Editing a nanobody against an excisionase family DNA binding protein

The target is an excisionase family DNA binding protein from Micrococcales: MTQDAVEALLADQPDIMTPQEVADLLRVSHHTIARWRRDGRLRAFDMGRTVRIRKEDLRELLQAAYGQPPKGDDET

The starting binder is a nanobody, numbered sequentially along its chain: DVQLQASGGGSVQAGGSLRLSCVASQNLNDIILMGWYRQVPGSQRERVALILSRIIDYAGSVEGRFTISRDNAKNSIYLQMNNLKPEDSAVYYCRAVDFGQYWGQGTQVTVSS

Here is the predicted structure of the unmutated complex.
Amino acid sequence: MTQDAVEALLADQPDIMTPQEVADLLRVSHHTIARWRRDGRLRAFDMGRTVRIRKEDLRELLQAAYGQPPKGDDET
Amino acid sequence: DVQLQASGGGSVQAGGSLRLSCVASQNLNDIILMGWYRQVPGSQRERVALILSRIIDYAGSVEGRFTISRDNAKNSIYLQMNNLKPEDSAVYYCRAVDFGQYWGQGTQVTVSS
């Protein structure tokens, strides 16, 4: 169910995206994308002088956002 | 940290309507996912309605009856619940996700037949 929403969001996206394309897709600022990269939440790579983001790495970020809390003592 | 304040719960007769509100302490433009879950005693929280960017995902049991909406000016999301049924009785929680995930305190919805 949650995975289906992530796949629906990413279905029409290319395998390699620019930071601006990711920001537009997620409806967040370009500043937010830069922060996620700095904090290690979203991997990126250089292609010449430009930065690129793999759709696979974006998928991992989104799946983590949908993830359930750990069971046991952390139920929030 | 994002703080979430949920409200709008209460008691209503079957067939009635309620509107839940959730106000966030931070700007919604930086939040990847927001939405509503519900929980009855003895069960896990279940998804009711979620917004991921422009994608809205409803649980099948509420589709056509519930509507989630977002008001960035008020830093809020809403859940309009129409044609309520006794099986909709639960504690409703709002959720937000950015780098971590955050939950509001629950608001009780009770639907009597």
């Amino acid at each position: 169910m949650t995975q289906d929403a992530v796949e629906a969001l990413l279905a029409d996206q290319p395998d390699i995206m620019t930071p601006q394309e990711v920001a537009d897709l997620l409806r967040v600022s370009h500043h937010t994308i830069a922060r996620w990269r700095r904090d290690g939440r979203l991997r990126a790579f250089d292609m010449g002088r430009t930065v690129r983001i793999r759709k696979e790495d974006l998928r991992e970020l989104l799946q983590a956002a949908y993830g359930q809390p750990p069971k046991g003592d952390d139920e929030t | 940290d994002v703080q979430l304040q949920a409200s709008g719960g209460g008691s209503v007769q079957a067939g009635g309507s309620l509107r839940l509100s959730c106000v966030a302490s931070q700007n919604l433009n930086d939040i990847i996912l927001m939405g509503w879950y519900r929980q009855v005693p003895g069960s896990q929280r279940e998804r009711v309605a979620l917004i991921l960017s422009r994608i809205i995902d409803y649980a099948g049991s509420v589709e056509g009856r519930f509507t989630i909406s977002r008001d960035n000016a008020k830093n809020s999301i809403y859940l309009q619940m129409n044609n309520l049924k006794p099986e909709d009785s639960a504690v409703y929680y709002c959720r937000a996700v950015d780098f971590g995930q955050y939950w509001g305190q629950g608001t009780q919805v009770t639907v009597s037949s």

All structures and binding outcomes here are computed predictions, with no experiment behind them.

The first trial, S53D/D57F, is predicted to destabilize the complex with the target. Both edits lie in the binder's CDR2 loop, where one adds a negative charge and the other trades a negative charge for an aromatic ring. Neither the starting design nor this variant can be placed reliably on the target, so contacts offer no explanation. The edits are dropped.

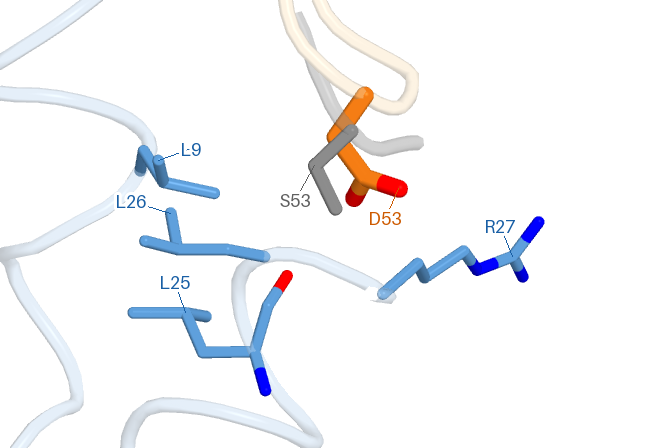
Binder edit S53D is shown with target Leu9, Leu25, Leu26 and Arg27, with the old side chain gray, the new one orange and the target residues blue. The close-ups each come from a single predicted structure, whose polar contacts are dashed; the text counts only contacts that most of the models share.

Variant L33Y/F99L is predicted to roughly preserve affinity. It puts an aromatic ring into CDR1 and takes one out of CDR3. The binder still has no well-defined position on the target, so the tie says little about either site, and the starting design stays.

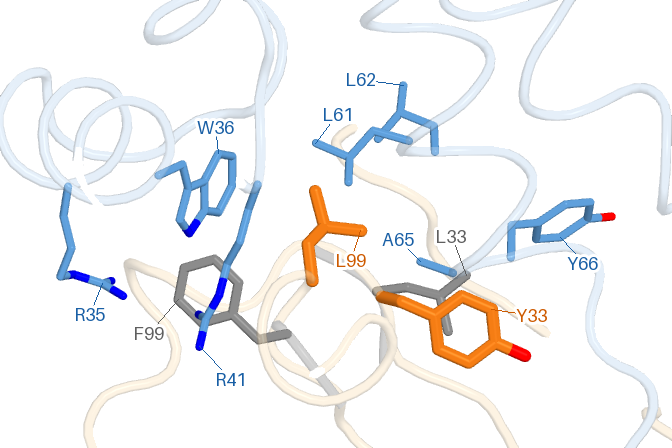
Binder edits F99L and L33Y are shown with target Trp36, Arg41, Leu61, Ala65 and Tyr66.

With R54I/V97P installed, the nanobody is expected to be an inferior binder. CDR2 loses a positive charge, and CDR3 gains a proline, which restricts the backbone. Either could matter, but there is no dependable model of the complex to tell them apart. Neither is kept.

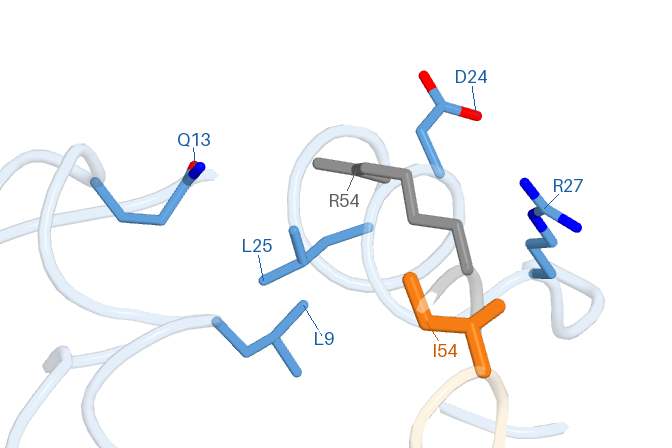
Binder edit R54I is shown with target Leu9, Gln13, Asp24, Leu25 and Arg27.

Next comes D30Q/R54Y/F99L/Q101N, whose predicted binding is stronger than that of the starting design. The binder now takes up a definite position. Its Tyr54 in CDR2 rests against target Leu9 and Arg27, where the former arginine might have met charge repulsion. Its Leu99 in CDR3 lies against target Trp36, Arg41 and Leu61. Binder Gln30 in CDR1 grazes target Val28, Thr32, Arg35 and Trp36, while binder Asn101 makes no lasting contact. No single edit can take the credit, and all four are carried forward as the best design so far.

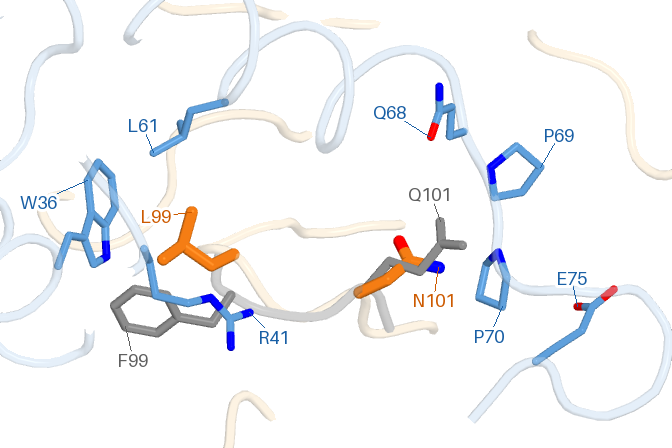
Binder edits F99L and Q101N are shown with target Trp36, Arg41, Leu61, Gln68 and Pro69.

The L52I/D98T variant is modelled as engaging the target less strongly than the best design so far. Binder Leu52 had been nestled among target Ala5, Val6, Leu9 and Tyr66, whereas binder Asp98 only brushed target Trp36. The variant has no reliable placement. Isoleucine branches closer to the backbone than leucine and may fit this hydrophobic patch poorly, although the lost charge in CDR3 could also contribute. Both edits are discarded.

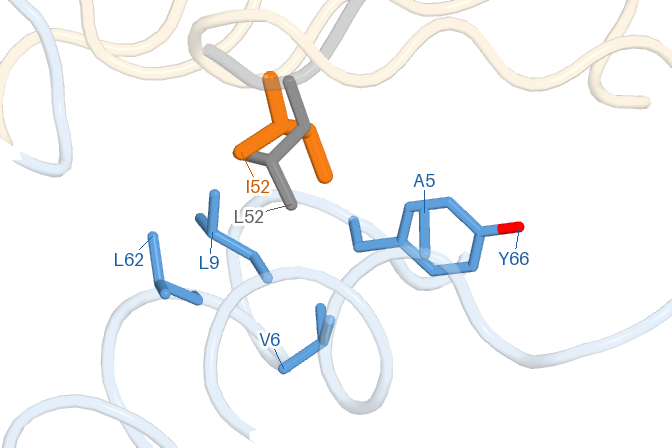
Binder edit L52I is shown with target Ala5, Val6, Leu9, Leu62 and Tyr66.

For L52M/Y54E/D57I, predicted affinity is diminished. These edits alter binder Leu52 in its hydrophobic patch, put a charge where binder Tyr54 met target Leu9 and Arg27, and remove the group through which binder Asp57 hydrogen-bonds to target Tyr66. Any of these could explain why the variant no longer settles on the target, and none is kept.

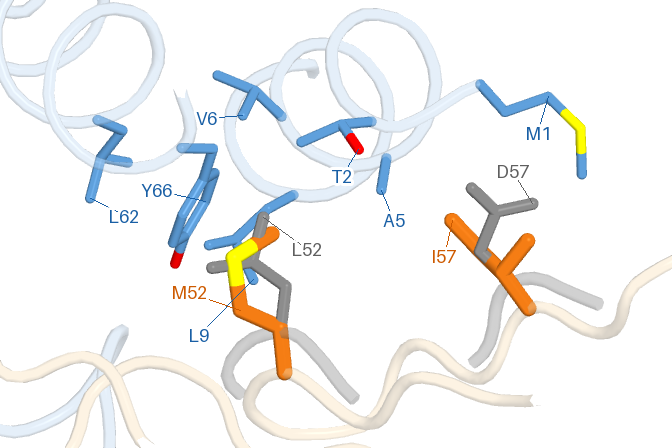
Binder edits L52M and D57I are shown with target Ala5, Val6, Leu9 and Tyr66.

The computed outcome of Q30M/S53Q is a less stable complex. Binder Gln30 had only glancing contacts, but binder Ser53 sat against target Leu9 and Leu26 and hydrogen-bonded to the backbone of target Leu25. Glutamine may be too long for that space, though the variant's placement is too uncertain to confirm it. The best design so far is unchanged.

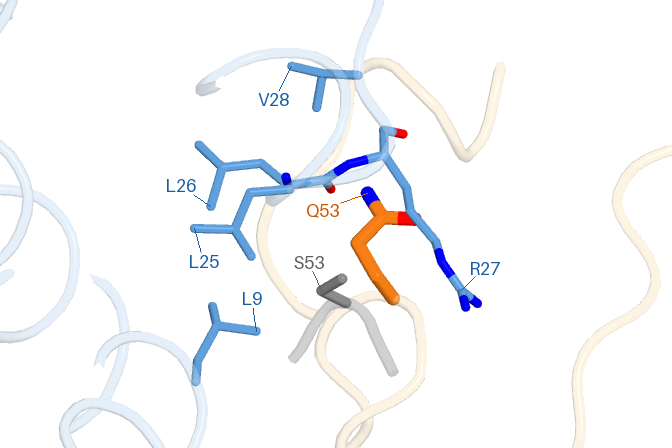
Binder edit S53Q, laid onto the earlier design's pose, is shown with target Leu9, Leu25, Leu26 and Arg27.

Variant S53G/L99F is predicted to enhance affinity. Binder Gly53 gives up the serine's hydrogen bond and only skims target Leu25, Leu26 and Arg27. The restored binder Phe99 meets target Trp36, Arg41 and Leu61, as leucine did. Elsewhere, binder Tyr54 gains contact with target Leu25, binder Arg95 loses a hydrogen bond to the backbone of target Ala65, and binder Arg70 comes near the like charge of target Arg27.

A flat ring may suit tryptophan and arginine neighbours better than leucine does, and glycine may let CDR2 settle more comfortably, but the two effects cannot be separated. Both edits are carried forward.

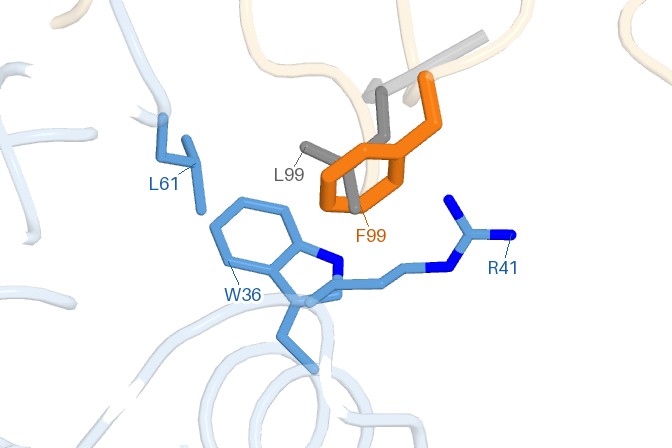
Binder edit L99F is shown with target Trp36, Arg41 and Leu61.

With I32V/Y54F installed, the nanobody is predicted to be a far inferior binder. Binder Ile32 had pressed against target Trp36 and Ala65, and binder Tyr54 against target Leu25. The edits remove only a methyl group and a hydroxyl, yet the binder loses its defined position. Valine may leave a gap beside the target's tryptophan, while the contacts show no specific role for the hydroxyl. Both edits are dropped.

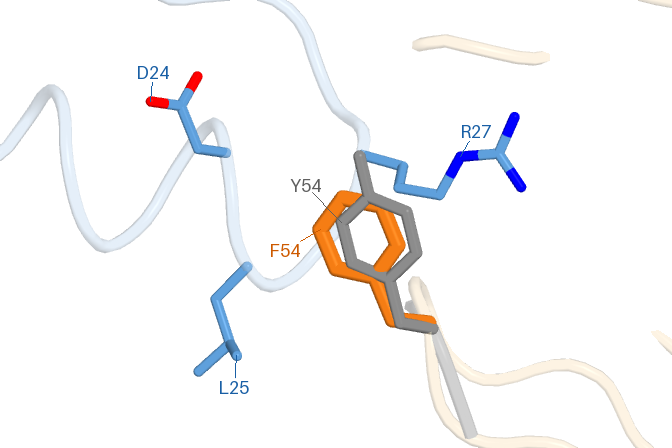
Binder edit Y54F, laid onto the earlier design's pose, is shown with target Asp24, Leu25 and Arg27.

The next trial is L52F/D57N/F99Y, and its computed binding is weaker than that of the best design so far. A bulky ring replaces binder Leu52 beside target Val6, Leu9 and Tyr66. Binder Asp57, the hydrogen-bond partner of that tyrosine, loses its charge, and binder Phe99 gains a hydroxyl. Crowding or a weaker hydrogen bond is plausible, but the variant gives no trustworthy contacts to check, and it is set aside.

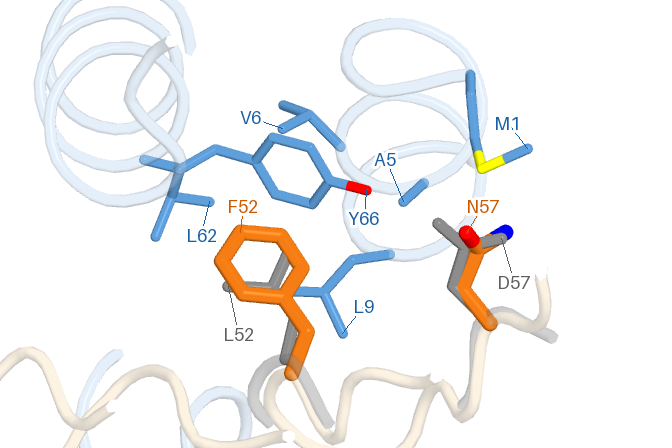
Binder edits L52F and D57N are shown with target Ala5, Val6, Leu9 and Tyr66.

The L28I/L52N/F99Y variant is expected to engage the target far less strongly. Binder Leu28 had no steady partner, so suspicion falls more on the polar asparagine, which replaces a leucine facing target Val6 and Leu9. Tyrosine at binder position 99 might also disturb the fit against target Trp36, Arg41 and Leu61, though it is not tested alone. No clear binding arrangement emerges, and the edits are discarded.

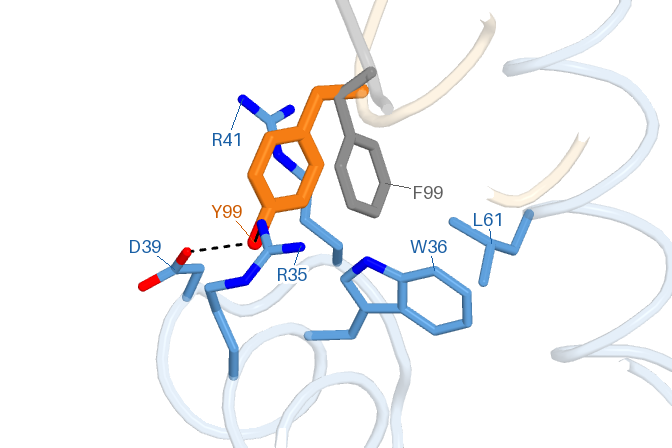
Binder edit F99Y is shown with target Arg35, Trp36, Asp39, Arg41 and Leu61.

For L28P/N29D/L50W, predicted affinity falls sharply. Binder Asn29 had touched target Val28 and Ser29, using its backbone to hydrogen-bond to target Thr32 and to the backbone of target Ser29. Binder Leu50 had leaned on target Tyr66. Proline could distort that stretch of CDR1, and tryptophan could crowd the target's tyrosine. The variant cannot be positioned with confidence and is not kept.

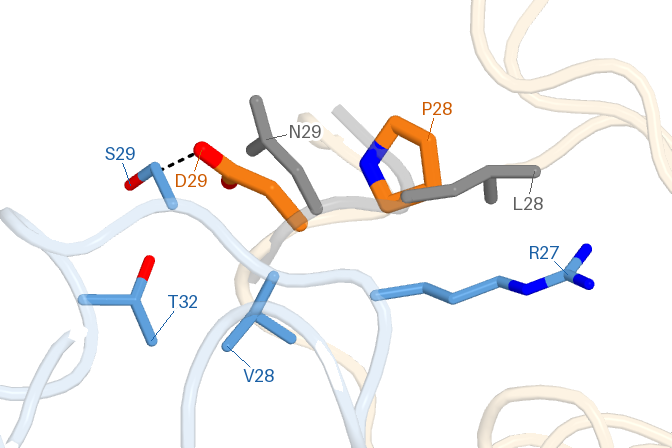
Binder edits N29D and L28P are shown with target Arg27, Val28, Ser29 and Thr32.

L28F/L33F/G53Q/I55V is predicted to destabilize the complex greatly. Before the edits, binder Leu33 lay against target Tyr66, binder Ile55 against target Ala8 and Leu9, and binder Gly53 just within reach of target Leu25 to Arg27. Afterwards there is no settled interface. Glutamine at binder position 53 again accompanies a loss, which suggests limited room, although the new rings in CDR1 may also be responsible. All four edits are dropped.

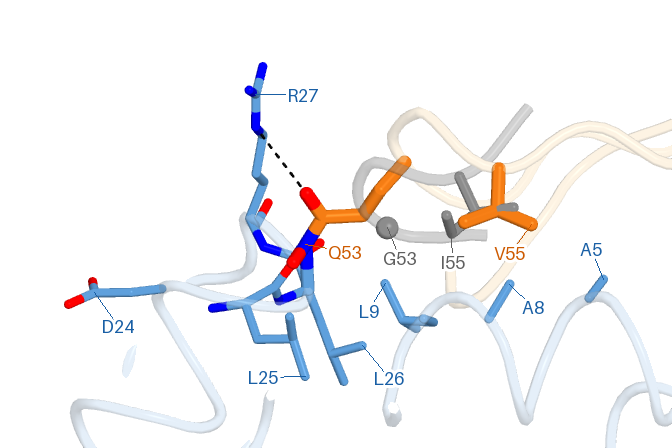
Binder edits G53Q and I55V are shown with target Ala8, Leu9, Leu25, Leu26 and Arg27.

Variant I31L/D57E/N101Q is predicted to enhance affinity by a large margin. Binder Glu57 keeps the aspartate's hydrogen bond to target Tyr66, adds one to the backbone of target Ala5, and lies against both residues. Binder Gln101 hydrogen-bonds to the backbone of target Pro69, whereas asparagine only grazed target Gln68. Binder Leu31 touches target Val28 as lightly as isoleucine did. Elsewhere, binder Leu33 gains contact with target Ala65 and binder Trp103 with target Lys71, while binder Leu52 loses contact with target Tyr66.

Both polar edits lengthen a side chain by one carbon while keeping its functional group, so better reach to the target's backbone is a reasonable inference, though neither is isolated. All three edits are carried forward.

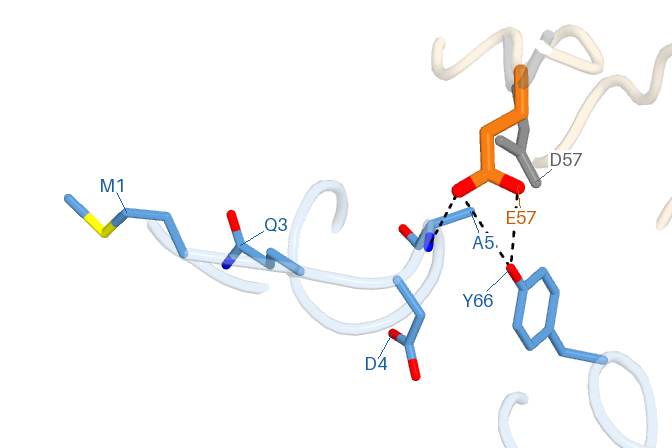
Binder edit D57E is shown with target Met1, Gln3, Asp4, Ala5 and Tyr66.

With N29S/Q30R installed, the nanobody is expected to be a poorer binder. Binder Ser29 keeps the asparagine's contact with target Val28 and its hydrogen bonds to target Ser29 and Thr32, which come from the binder's backbone. Binder Gln30, however, had come to hydrogen-bond with target Arg35, and arginine replaces that bond with a nearby like charge. This may be a cost, despite a new hydrogen bond from the backbone of binder Phe99 to target Gln68. The edits are not kept.

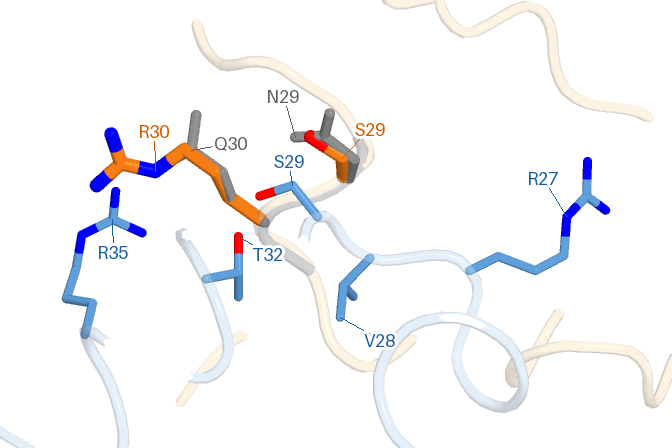
Binder edits N29S and Q30R are shown with target Val28, Ser29, Thr32 and Arg35.

For Q30R/I55V, modelled binding is about on par with that of the best design so far. Binder Arg30 again faces target Arg35, so this pairing does not always bring a net loss. Binder Val55 covers target Ala5, Ala8 and Leu9 just as isoleucine did, suggesting that the smaller side chain suffices on this helix. The best design so far stays.

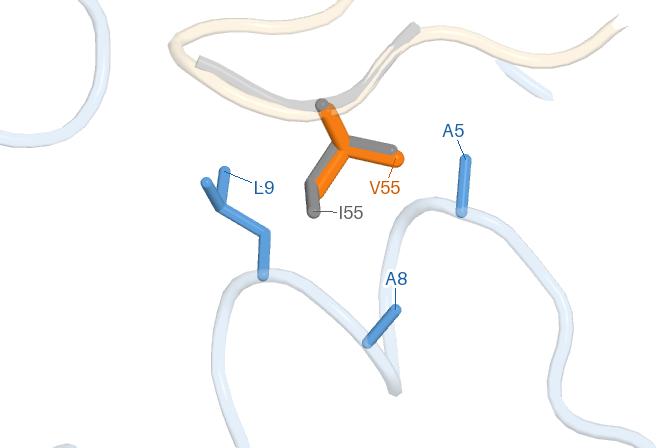
Binder edit I55V is shown with target Ala5, Ala8 and Leu9.

The N29S/Q30R/I55V variant is predicted to engage the target about as strongly as the best design so far. Binder Ser29 and Val55 preserve the old contacts, binder Arg30 again forfeits the bond to target Arg35, and binder Trp103 loses touch with target Lys71. Adding I55V thus seems to offset the loss seen with N29S/Q30R, but the contacts do not explain why. The variant is not adopted.

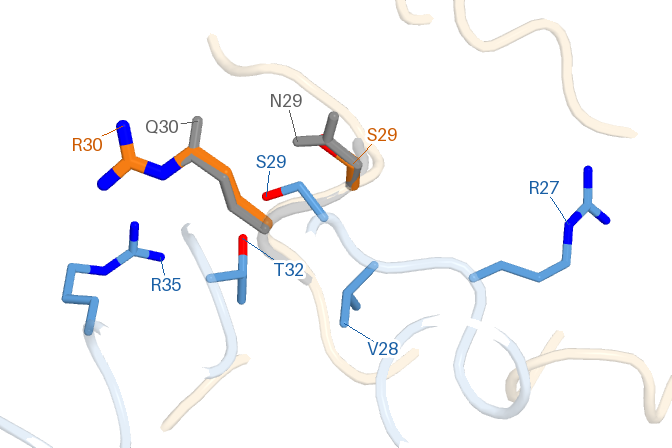
Binder edits N29S and Q30R are shown with target Arg27, Val28, Ser29, Thr32 and Arg35.

For I32T/L33I/L52E, computed affinity is greatly diminished. Binder Ile32 had sat against target Trp36, Leu61 and Ala65, binder Leu33 against target Ala65 and Tyr66, and binder Leu52 against target Ala5, Val6 and Leu9. Burying a hydroxyl and a charge against such nonpolar surfaces is probably costly, and the changed branching at binder position 33 may add to the cost. The variant finds no dependable position and is discarded.

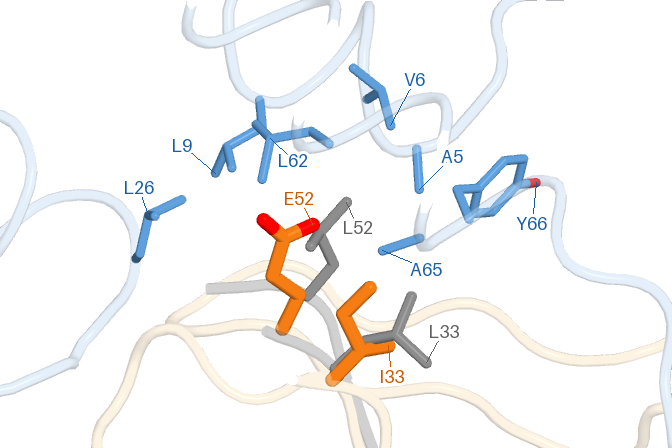
Binder edits L52E and L33I, laid onto the earlier design's pose, are shown with target Ala5, Val6, Leu9, Ala65 and Tyr66.

The best design overall carries D30Q/I31L/S53G/R54Y/D57E, with binder Phe99 and Gln101 back as they began, and is predicted to bind far better than the starting design: DVQLQASGGGSVQAGGSLRLSCVASQNLNQLILMGWYRQVPGSQRERVALILGYIIEYAGSVEGRFTISRDNAKNSIYLQMNNLKPEDSAVYYCRAVDFGQYWGQGTQVTVSS

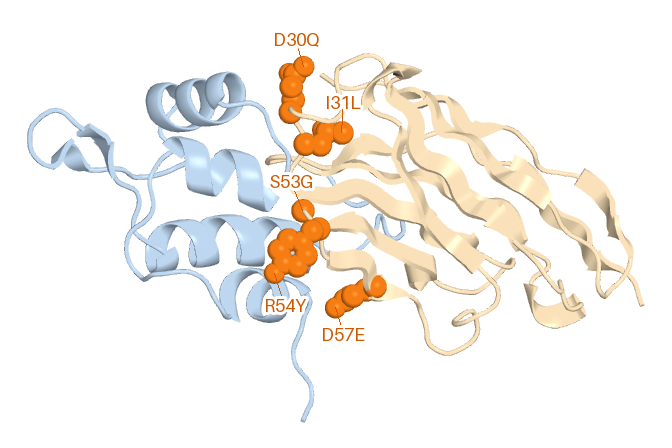
The whole final complex is shown with the target pale blue, the binder pale orange and the side chains that differ from the start as orange spheres.

The predictions favor a binder that covers this target's helices with closely fitted hydrophobic side chains. Binder Leu52 and Ile55 cover the target helix running through Ala5 and Leu9, with valine tolerated at 55, and binder Tyr54 spans target Leu9 and Leu25. Binder Ile32 and Phe99 meet target Trp36 and Leu61, while binder Leu33, Leu50 and Val97 gather around target Ala65 and Tyr66. The binder's framework rings, Tyr37 and Trp103, rest on target Pro70.

Around these contacts, the predictions favor polar side chains long enough to reach their partners: binder Glu57 for target Ala5 and Tyr66, binder Gln101 and Arg95 for the target backbone at Pro69 and Gln68, and binder Gln30 for target Arg35. Binder position 29 hydrogen-bonds through its backbone, and position 53 appears best kept small.

The predictions disfavor polar, bulkier or reshaped replacements for binder Leu52, smaller or more polar ones for Ile32, glutamine at 53 and tyrosine at 99, while arginine at 30 shows no benefit. These cautions all come from edits made in combination, so each remains an inference.